# A nanobody against a bacterial DM2 domain

A phenylalanine projects from one helix of our target, a bacterial DM2 domain-containing protein, and the nanobody (VHH) we start from gathers several side chains around its ring. All the changes in binding described here, like the structures, are a model's predictions and have not been observed in an experiment.

Target sequence: MATKKKTAGRKKSAKKTAKRPAARKKAAKKATKKSSGKKRAPNPAFMRPLQPSAKLAAVIGNSPMPRTQVISKLWAYIKRNGLQDAKNRRAINADEKLRPLFNNRSQVTMFDLAKIANQNLS

Starting nanobody: QVQLVESGGGLVQAGDSLRVSCAGSGFTFSRFILGWFRQAPGKEREFVASIDSRGSTDYADSVRGRFTISRDNAESMMYLQMNSLKPEDTAVYYCAALDNRRDSSGNHVMEVYWGQGTQVTVSS

Predicted starting complex, target first:
Amino acid sequence: MATKKKTAGRKKSAKKTAKRPAARKKAAKKATKKSSGKKRAPNPAFMRPLQPSAKLAAVIGNSPMPRTQVISKLWAYIKRNGLQDAKNRRAINADEKLRPLFNNRSQVTMFDLAKIANQNLS
Amino acid sequence: QVQLVESGGGLVQAGDSLRVSCAGSGFTFSRFILGWFRQAPGKEREFVASIDSRGSTDYADSVRGRFTISRDNAESMMYLQMNSLKPEDTAVYYCAALDNRRDSSGNHVMEVYWGQGTQVTVSS
Repeated sequence: MATKKKTAGRKKSAKKTAKRPAARKKAAKKATKKSSGKKRAPNPAFMRPLQPSAKLAAVIGNSPMPRTQVISKLWAYIKRNGLQDAKNRRAINADEKLRPLFNNRSQVTMFDLAKIANQNLS
Repeated sequence: QVQLVESGGGLVQAGDSLRVSCAGSGFTFSRFILGWFRQAPGKEREFVASIDSRGSTDYADSVRGRFTISRDNAESMMYLQMNSLKPEDTAVYYCAALDNRRDSSGNHVMEVYWGQGTQVTVSS
């Protein structure tokens, strides 16, 4: 596998509908199975589709998707519903859909959000 | 490889001050959102303070006005100055670093890294 680190550092500012191709990040664990199963560079872990839990699916849908897409959809929901706290942009206020995902906490930090997302994917 | 190492914990008396530190390596320190968390025995880890890459801070209500978070990007250090310590502040203090960005392919990266913790004990 050619290890092409292509990061020419161009800042693509705010492009709506921007679609991202898959990065070359590696799967951390068992890259022993995937679509082809052939022995090659491990698939990046962030590209493996993961199944949202029921709580997470209520927010982002039930379709399996890569972790980066999960994170993007979760942030899109938070921004669309104005759920970042006005005094602390690093705090997320729960609405009715987020409350179960936050284990009934009314507010979590961005650090908590990263942990919650990981805990609700399989 | 991201590494975070806390130091500066110890035993102090109520009303004293103490500064704990966090040394970061293996990442671009200045670009991460940084935080302090603490965990008392038998309790869940709780938020204490955070500081973003531009120096904007936030604090838990229980420490606001007593604790000050800061960062020194040139030395890859984060600090927590703890004044007017109370027995309730007794805990293991953890530093955390959050990578919250888009990579060159536009993927949203959100990863949190933790240190091993430093014990702070405040006697009555």

Numbering runs sequentially along each chain, without an antibody scheme. Residues belong to the nanobody unless marked as the target's.

The phenylalanine is target F111, and it meets I33, F37, A96 and L98. Nearby, CDR3 lies across a helical face that includes target I71, W75 and A114, while CDR2 forms polar contacts with a loop carrying target N88 and R90. Each design mutates the best one so far, called the reference, and is compared with it.

## CDR1 and the phenylalanine

I33→D is predicted to destabilize the complex severely. The isoleucine in CDR1 rests against target F111, and with aspartate there the model finds no reliable arrangement of the two proteins. A carboxylate beside this ring would probably give up water without gaining a charged partner. We keep isoleucine.

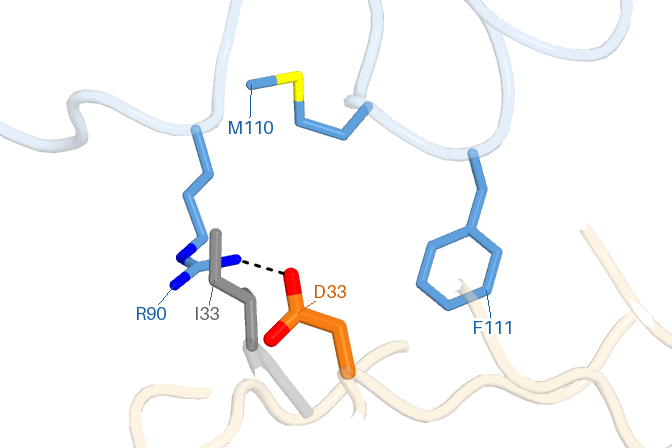
I33→D near target R90, M110 and F111, with the old side chain gray, the new one orange and target residues blue. Each close-up shows one of several predicted models, with close polar atoms joined by dashes; some don't hold up in repeat predictions, and the text doesn't count them.

## CDR3 and the surrounding contacts

With G106→N, the modelled interface improves. Neither residue holds a lasting contact with the target, but the nanobody settles differently: S50 reaches target F111, and D58 hydrogen-bonds to the backbone of target R89 and R90. Asparagine allows fewer backbone conformations than glycine, so the effect may come through the shape of CDR3. This design becomes the reference.

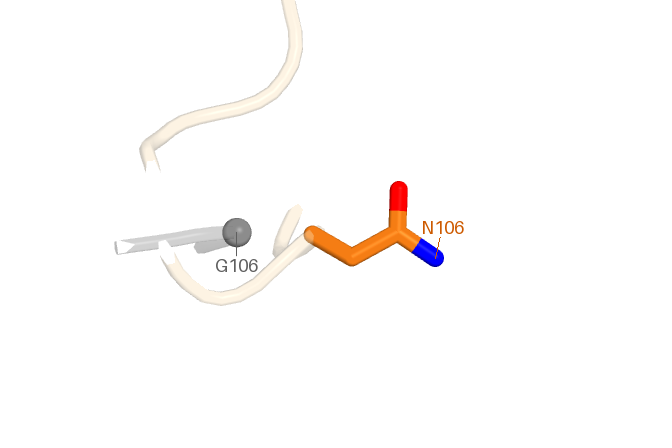
G106→N, with the earlier nanobody overlaid on the new pose and no target residue near enough to draw.

The pair D58→E and H108→Y is computed to be strongly unfavorable. In CDR2, the longer glutamate still reaches target N88 but loses aspartate's backbone hydrogen bonds and its salt bridge to target R90. The salt bridge from D61 to target K87 also goes. In CDR3, tyrosine gives up target I71 and gains a hydrogen bond to target K79. The losses along the target loop suggest that the acid's length matters, although the two mutations are not separated. Neither is kept.

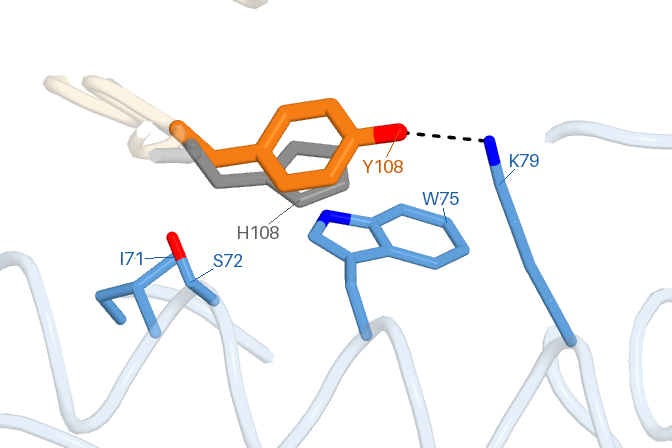
H108→Y among target I71, S72, W75 and K79, with the earlier nanobody overlaid on the new pose.

Combining I33→L with D99→L is predicted to destabilize the complex. In this reference I33 touches target R90, M110 and F111; leucine, branched one carbon further out, misses the methionine. Position 99 loses only a faint contact with target R40, while S50 and D58 lose some of their hold. Shape may matter at 33 as well as hydrophobicity, though either mutation could be responsible. The reference stands.

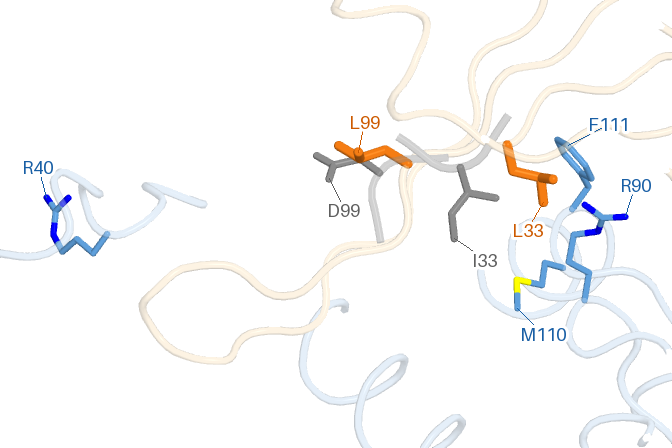
I33→L and D99→L, shown with target R40, R90, M110 and F111.

The modelled interface deteriorates with T28→S. This CDR1 position has no persistent target contact with either side chain. V109 gains a backbone hydrogen bond to target R67, but the S50 and D58 contacts that arrived with N106 disappear. The contacts do not reveal why removing a methyl group here has that effect. Threonine stays.

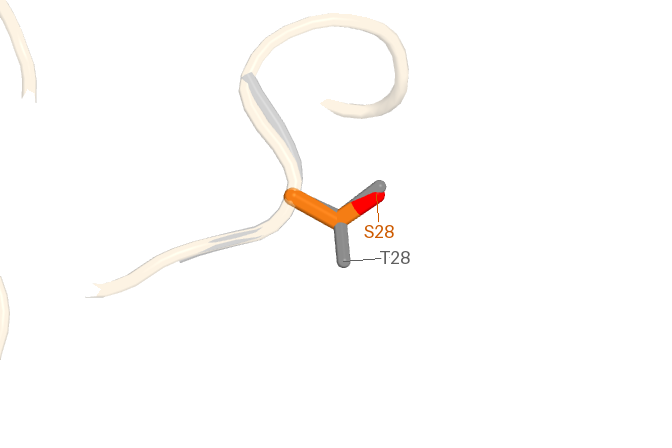
T28→S, with the earlier nanobody overlaid on the new pose and no target residue within drawing range.

N100→I together with M110→N is computed to be unfavorable. The nanobody's M110 spreads over target I71, W75, M110 and L113, and asparagine replaces all that with a hydrogen bond to the tryptophan. Position 100 also loses touch with target M110. A short polar side chain probably covers this hydrophobic patch poorly, and both mutations are dropped.

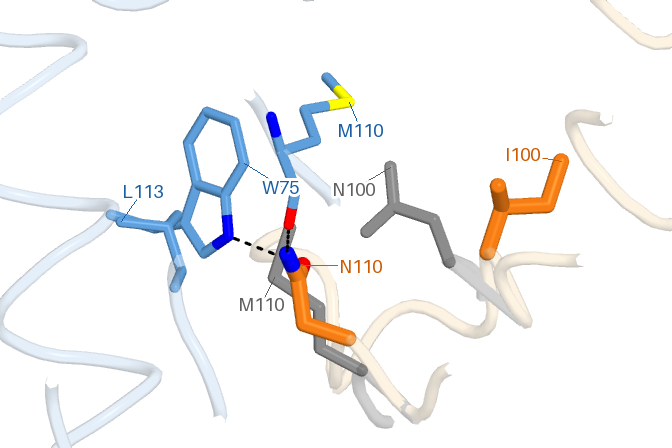
M110→N and N100→I beside target W75, M110 and L113, with the earlier nanobody overlaid on the new pose.

## CDR2 and the arginine loop

I51→V with D52→S is predicted to destabilize the complex greatly. I51 only grazes target R90, whereas D52 lies against it and forms a salt bridge. Serine, short and neutral, hardly reaches the arginine. The nanobody moves, and D58 loses its hydrogen bonds to the target loop's backbone. The pair is discarded.

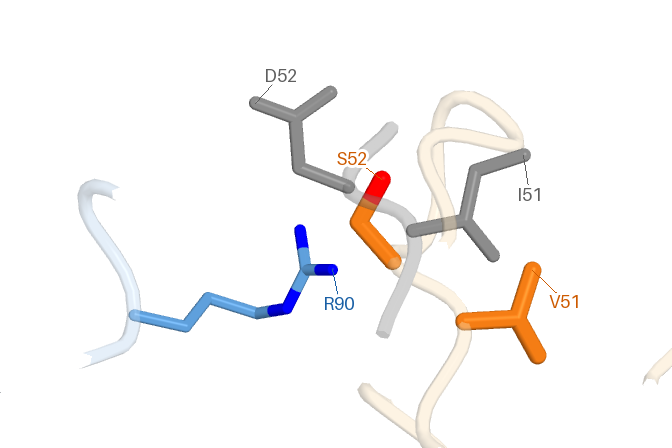
D52→S and I51→V next to target R90.

D52→S alone is also computed to be strongly unfavorable. The salt bridge goes again, along with the D58 backbone bonds and the contact between S50 and target F111. This mutation is therefore enough for a large penalty without I51→V. Pairing with target R90 likely helps position the whole of CDR2, and aspartate remains.

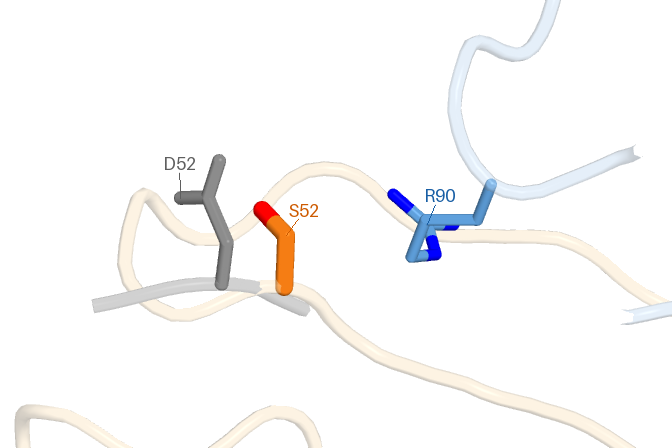
D52→S by itself, facing target R90.

With D52→N and L98→Y, the modelled interface deteriorates sharply. No dependable bound structure emerges, so we can reason only from the old contacts. Asparagine has roughly aspartate's shape but lacks its charge for target R90, and tyrosine may crowd the place where L98 meets target M110 and F111. Either could suffice, and neither is carried forward.

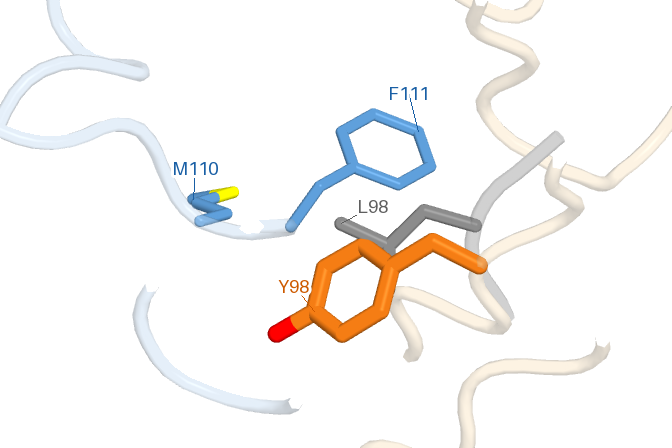
L98→Y beside target M110 and F111.

## CDR3 on the helical face

N100→D paired with M110→L is predicted to stabilize the complex. Leucine retains methionine's hydrophobic partners, adds target A114 and makes a backbone hydrogen bond to target R67. As the nanobody repositions, N107 comes against target W75 and hydrogen-bonds to target K79, while the H108 backbone bonds to the tryptophan. D100 has no stable partner, and S50 and S56 release target R90. A closer fit of CDR3 plausibly outweighs those losses, though leucine cannot be credited alone. Both mutations enter the reference.

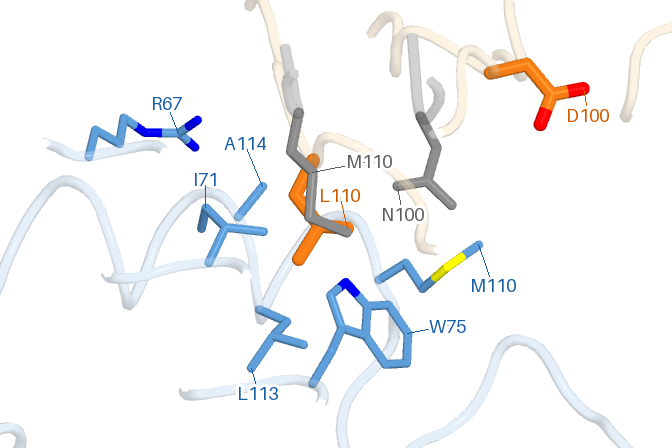
M110→L and N100→D, with target R67, I71, W75, M110, L113 and A114.

A97→L with L110→V is computed to be highly unfavorable. The model cannot place this nanobody on the target with confidence. Valine may be too short to span the patch from target I71 to A114, while leucine adds bulk at 97, where alanine just brushes target F111. The reference is unchanged.

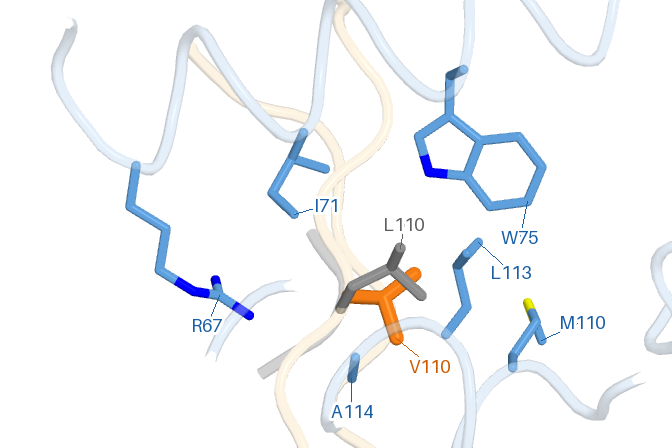
L110→V overlaid on the reference pose, near target I71, W75, L113 and A114.

For S105→T and L110→I, the modelled interface deteriorates severely. Again there is no trustworthy complex to inspect. S105 is only marginally in contact with target K79, so suspicion falls on 110. Isoleucine, like valine, branches next to the backbone and may fit the patch badly, but neither is tested alone. We keep S105 and L110.

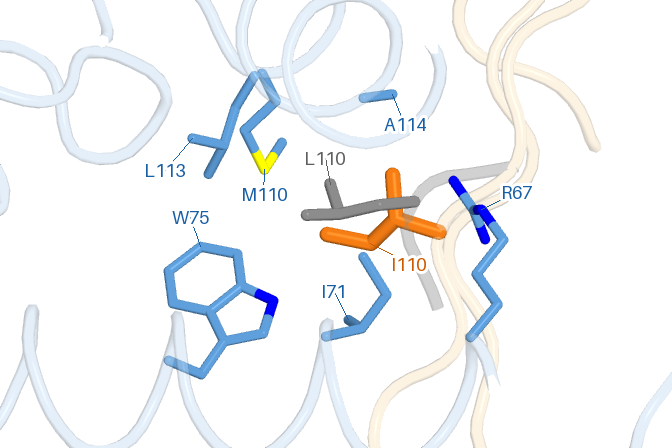
L110→I overlaid on the reference pose, near target R67, I71, W75 and L113.

T28→I and L110→M together are predicted to destabilize the complex substantially. I28 makes only a glancing contact with target K38. The restored methionine keeps most of leucine's partners but misses target W75, and N107 loses both target W75 and K79. R102 also ends up near target K79, a possible repulsion between positive charges. Both mutations are set aside.

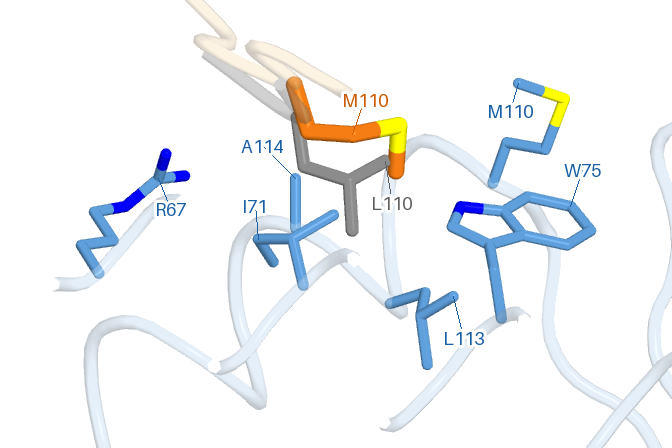
L110→M with target R67, I71, W75 and A114, the earlier nanobody overlaid on the new pose.

N107→G with L110→M is computed to be unfavorable. Glycine has no side chain to offer target W75 or K79. This time methionine touches the tryptophan but loses target A114 and the backbone bond to target R67. S50 and S56 regain target R90, evidently without making up the difference. Both returns to methionine are consistent with leucine fitting better, though each includes another mutation. The reference holds.

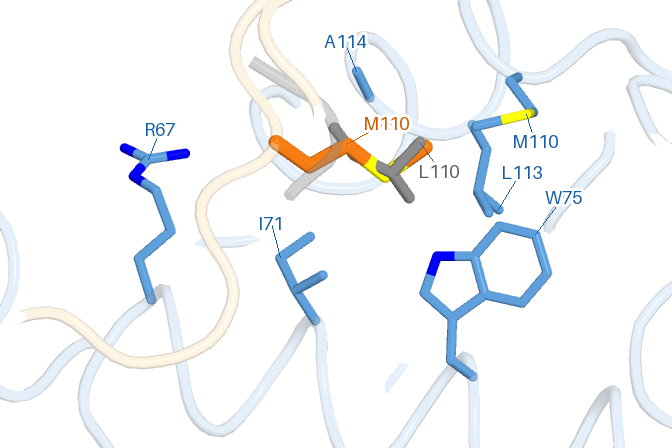
L110→M among target R67, I71, W75, M110, L113 and A114.

## Around the edges of the site

The combination of D52→T and E111→W is predicted to destabilize the complex markedly. Threonine still lies against target R90 but cannot form the salt bridge. Tryptophan trades glutamate's slight contact with target R67 for one with target F46. Its own effect is unknown, but the result fits the earlier evidence that 52 needs its charge. Neither mutation is adopted.

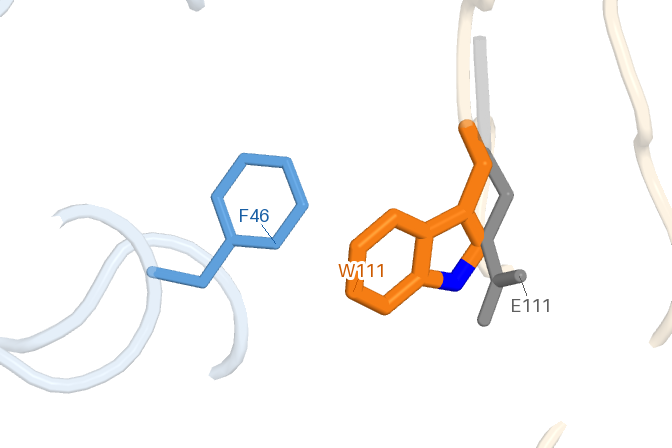
E111→W beside target F46, with the earlier nanobody overlaid on the new pose.

With D99→S and H108→Y, the modelled interface improves. Position 99 has no regular target contact before or after. Tyrosine preserves the backbone hydrogen bond to target W75 and the contact with target M110, but no longer packs against the tryptophan. The nanobody shifts a little or more, and the contacts do not explain the gain. H108→Y appeared earlier in a strongly unfavorable pair, so that result was no verdict on tyrosine itself. This design becomes the reference.

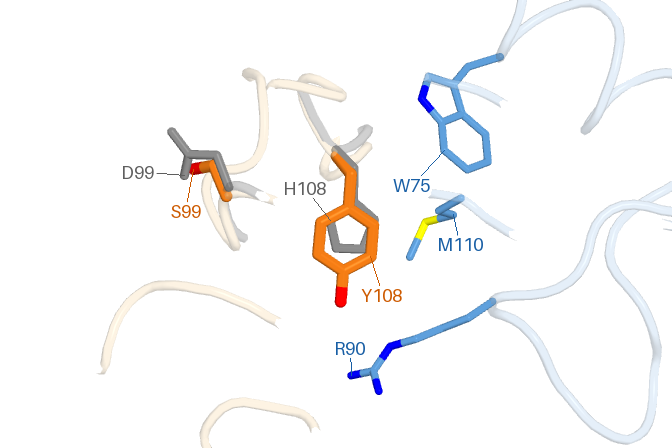
H108→Y and D99→S, shown with target W75, R90 and M110.

## Beside the target's methionine and phenylalanine

L34→F plus L98→T is computed to be very unfavorable. Position 34 only skims target F111 in either form. The smaller, more polar threonine at 98 keeps the ring but loses target M110. In the altered pose, D58 and V109 lose hydrogen bonds to target N88 and R67, respectively, and L110 leaves target A114. Reduced hydrophobic cover at 98 is a plausible cause, as is added bulk at 34. Both leucines stay.

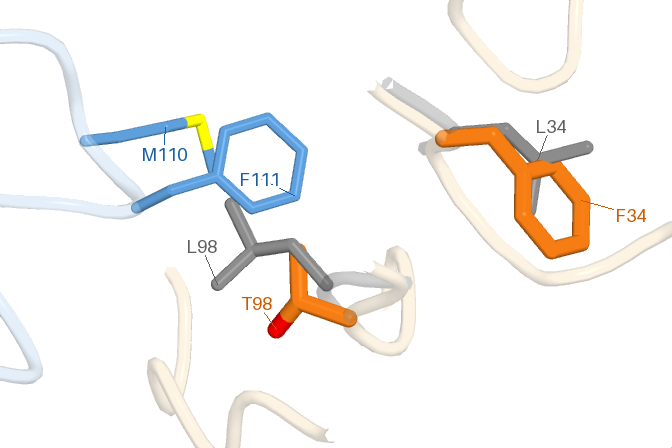
L98→T and L34→F near target M110 and F111, with the earlier nanobody overlaid on the new pose.

L98→I with S105→F leaves the predicted stability essentially unchanged. Isoleucine reaches both target M110 and F111, as leucine does, and phenylalanine at 105 remains at the fringe of target K79. The nanobody adjusts, bringing R45 against target K115. Position 98 seems to tolerate another aliphatic side chain of the same size, but with no clear gain the reference is retained.

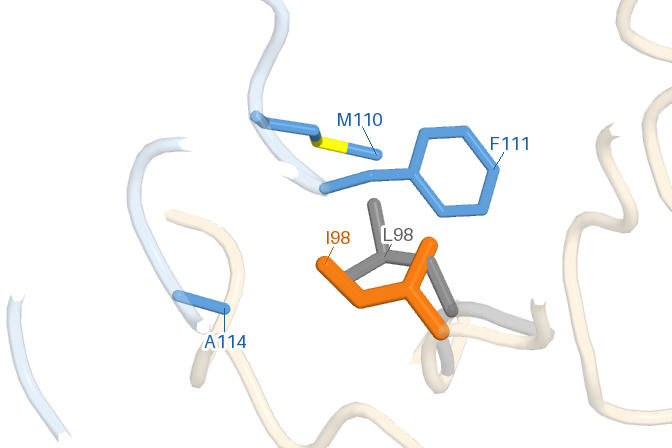
L98→I beside target M110, F111 and A114.

## The resulting complex

The best design overall carries D99→S, N100→D, G106→N, H108→Y and M110→L, all in CDR3. Its interface is modelled with confidence, and it is computed to be far more favorable than the start.

Final nanobody: QVQLVESGGGLVQAGDSLRVSCAGSGFTFSRFILGWFRQAPGKEREFVASIDSRGSTDYADSVRGRFTISRDNAESMMYLQMNSLKPEDTAVYYCAALSDRRDSSNNYVLEVYWGQGTQVTVSS

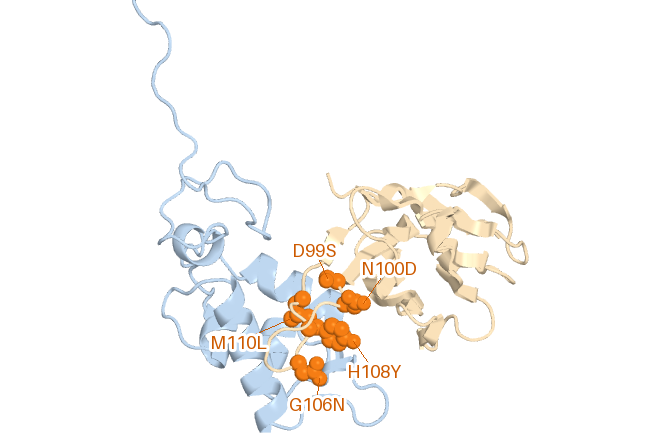
The whole final complex, with the target pale blue, the nanobody pale orange and side chains that differ from the start as orange spheres.

## What this target wants from a binder

The predictions favor hydrophobic cover around target F111, supplied by I33, F37, A96, L98, V112 and W114. Isoleucine is the preferred residue of those tried at 33, while leucine or isoleucine at 98 bridges target M110 and F111.

At the target loop, they favor aspartate at 52 for the salt bridge to target R90. Aspartate also appears suitable at 58, where it hydrogen-bonds to target N88.

On the helical face, they favor leucine at 110, covering target I71, W75, M110, L113 and A114. N107 reaches target W75 and K79, and backbone hydrogen bonds from positions 108 to 110 tie CDR3 to target W75 and R67. Asparagine at 106 is preferred to glycine, apparently for indirect reasons.

The clearest things to avoid are an acid at 33 and loss of the charge at 52, since single mutations support both; even serine at 28 has a predicted cost. More tentatively, because the evidence comes from pairs, the predictions disfavor threonine or tyrosine at 98 and short polar or β-branched side chains at 110.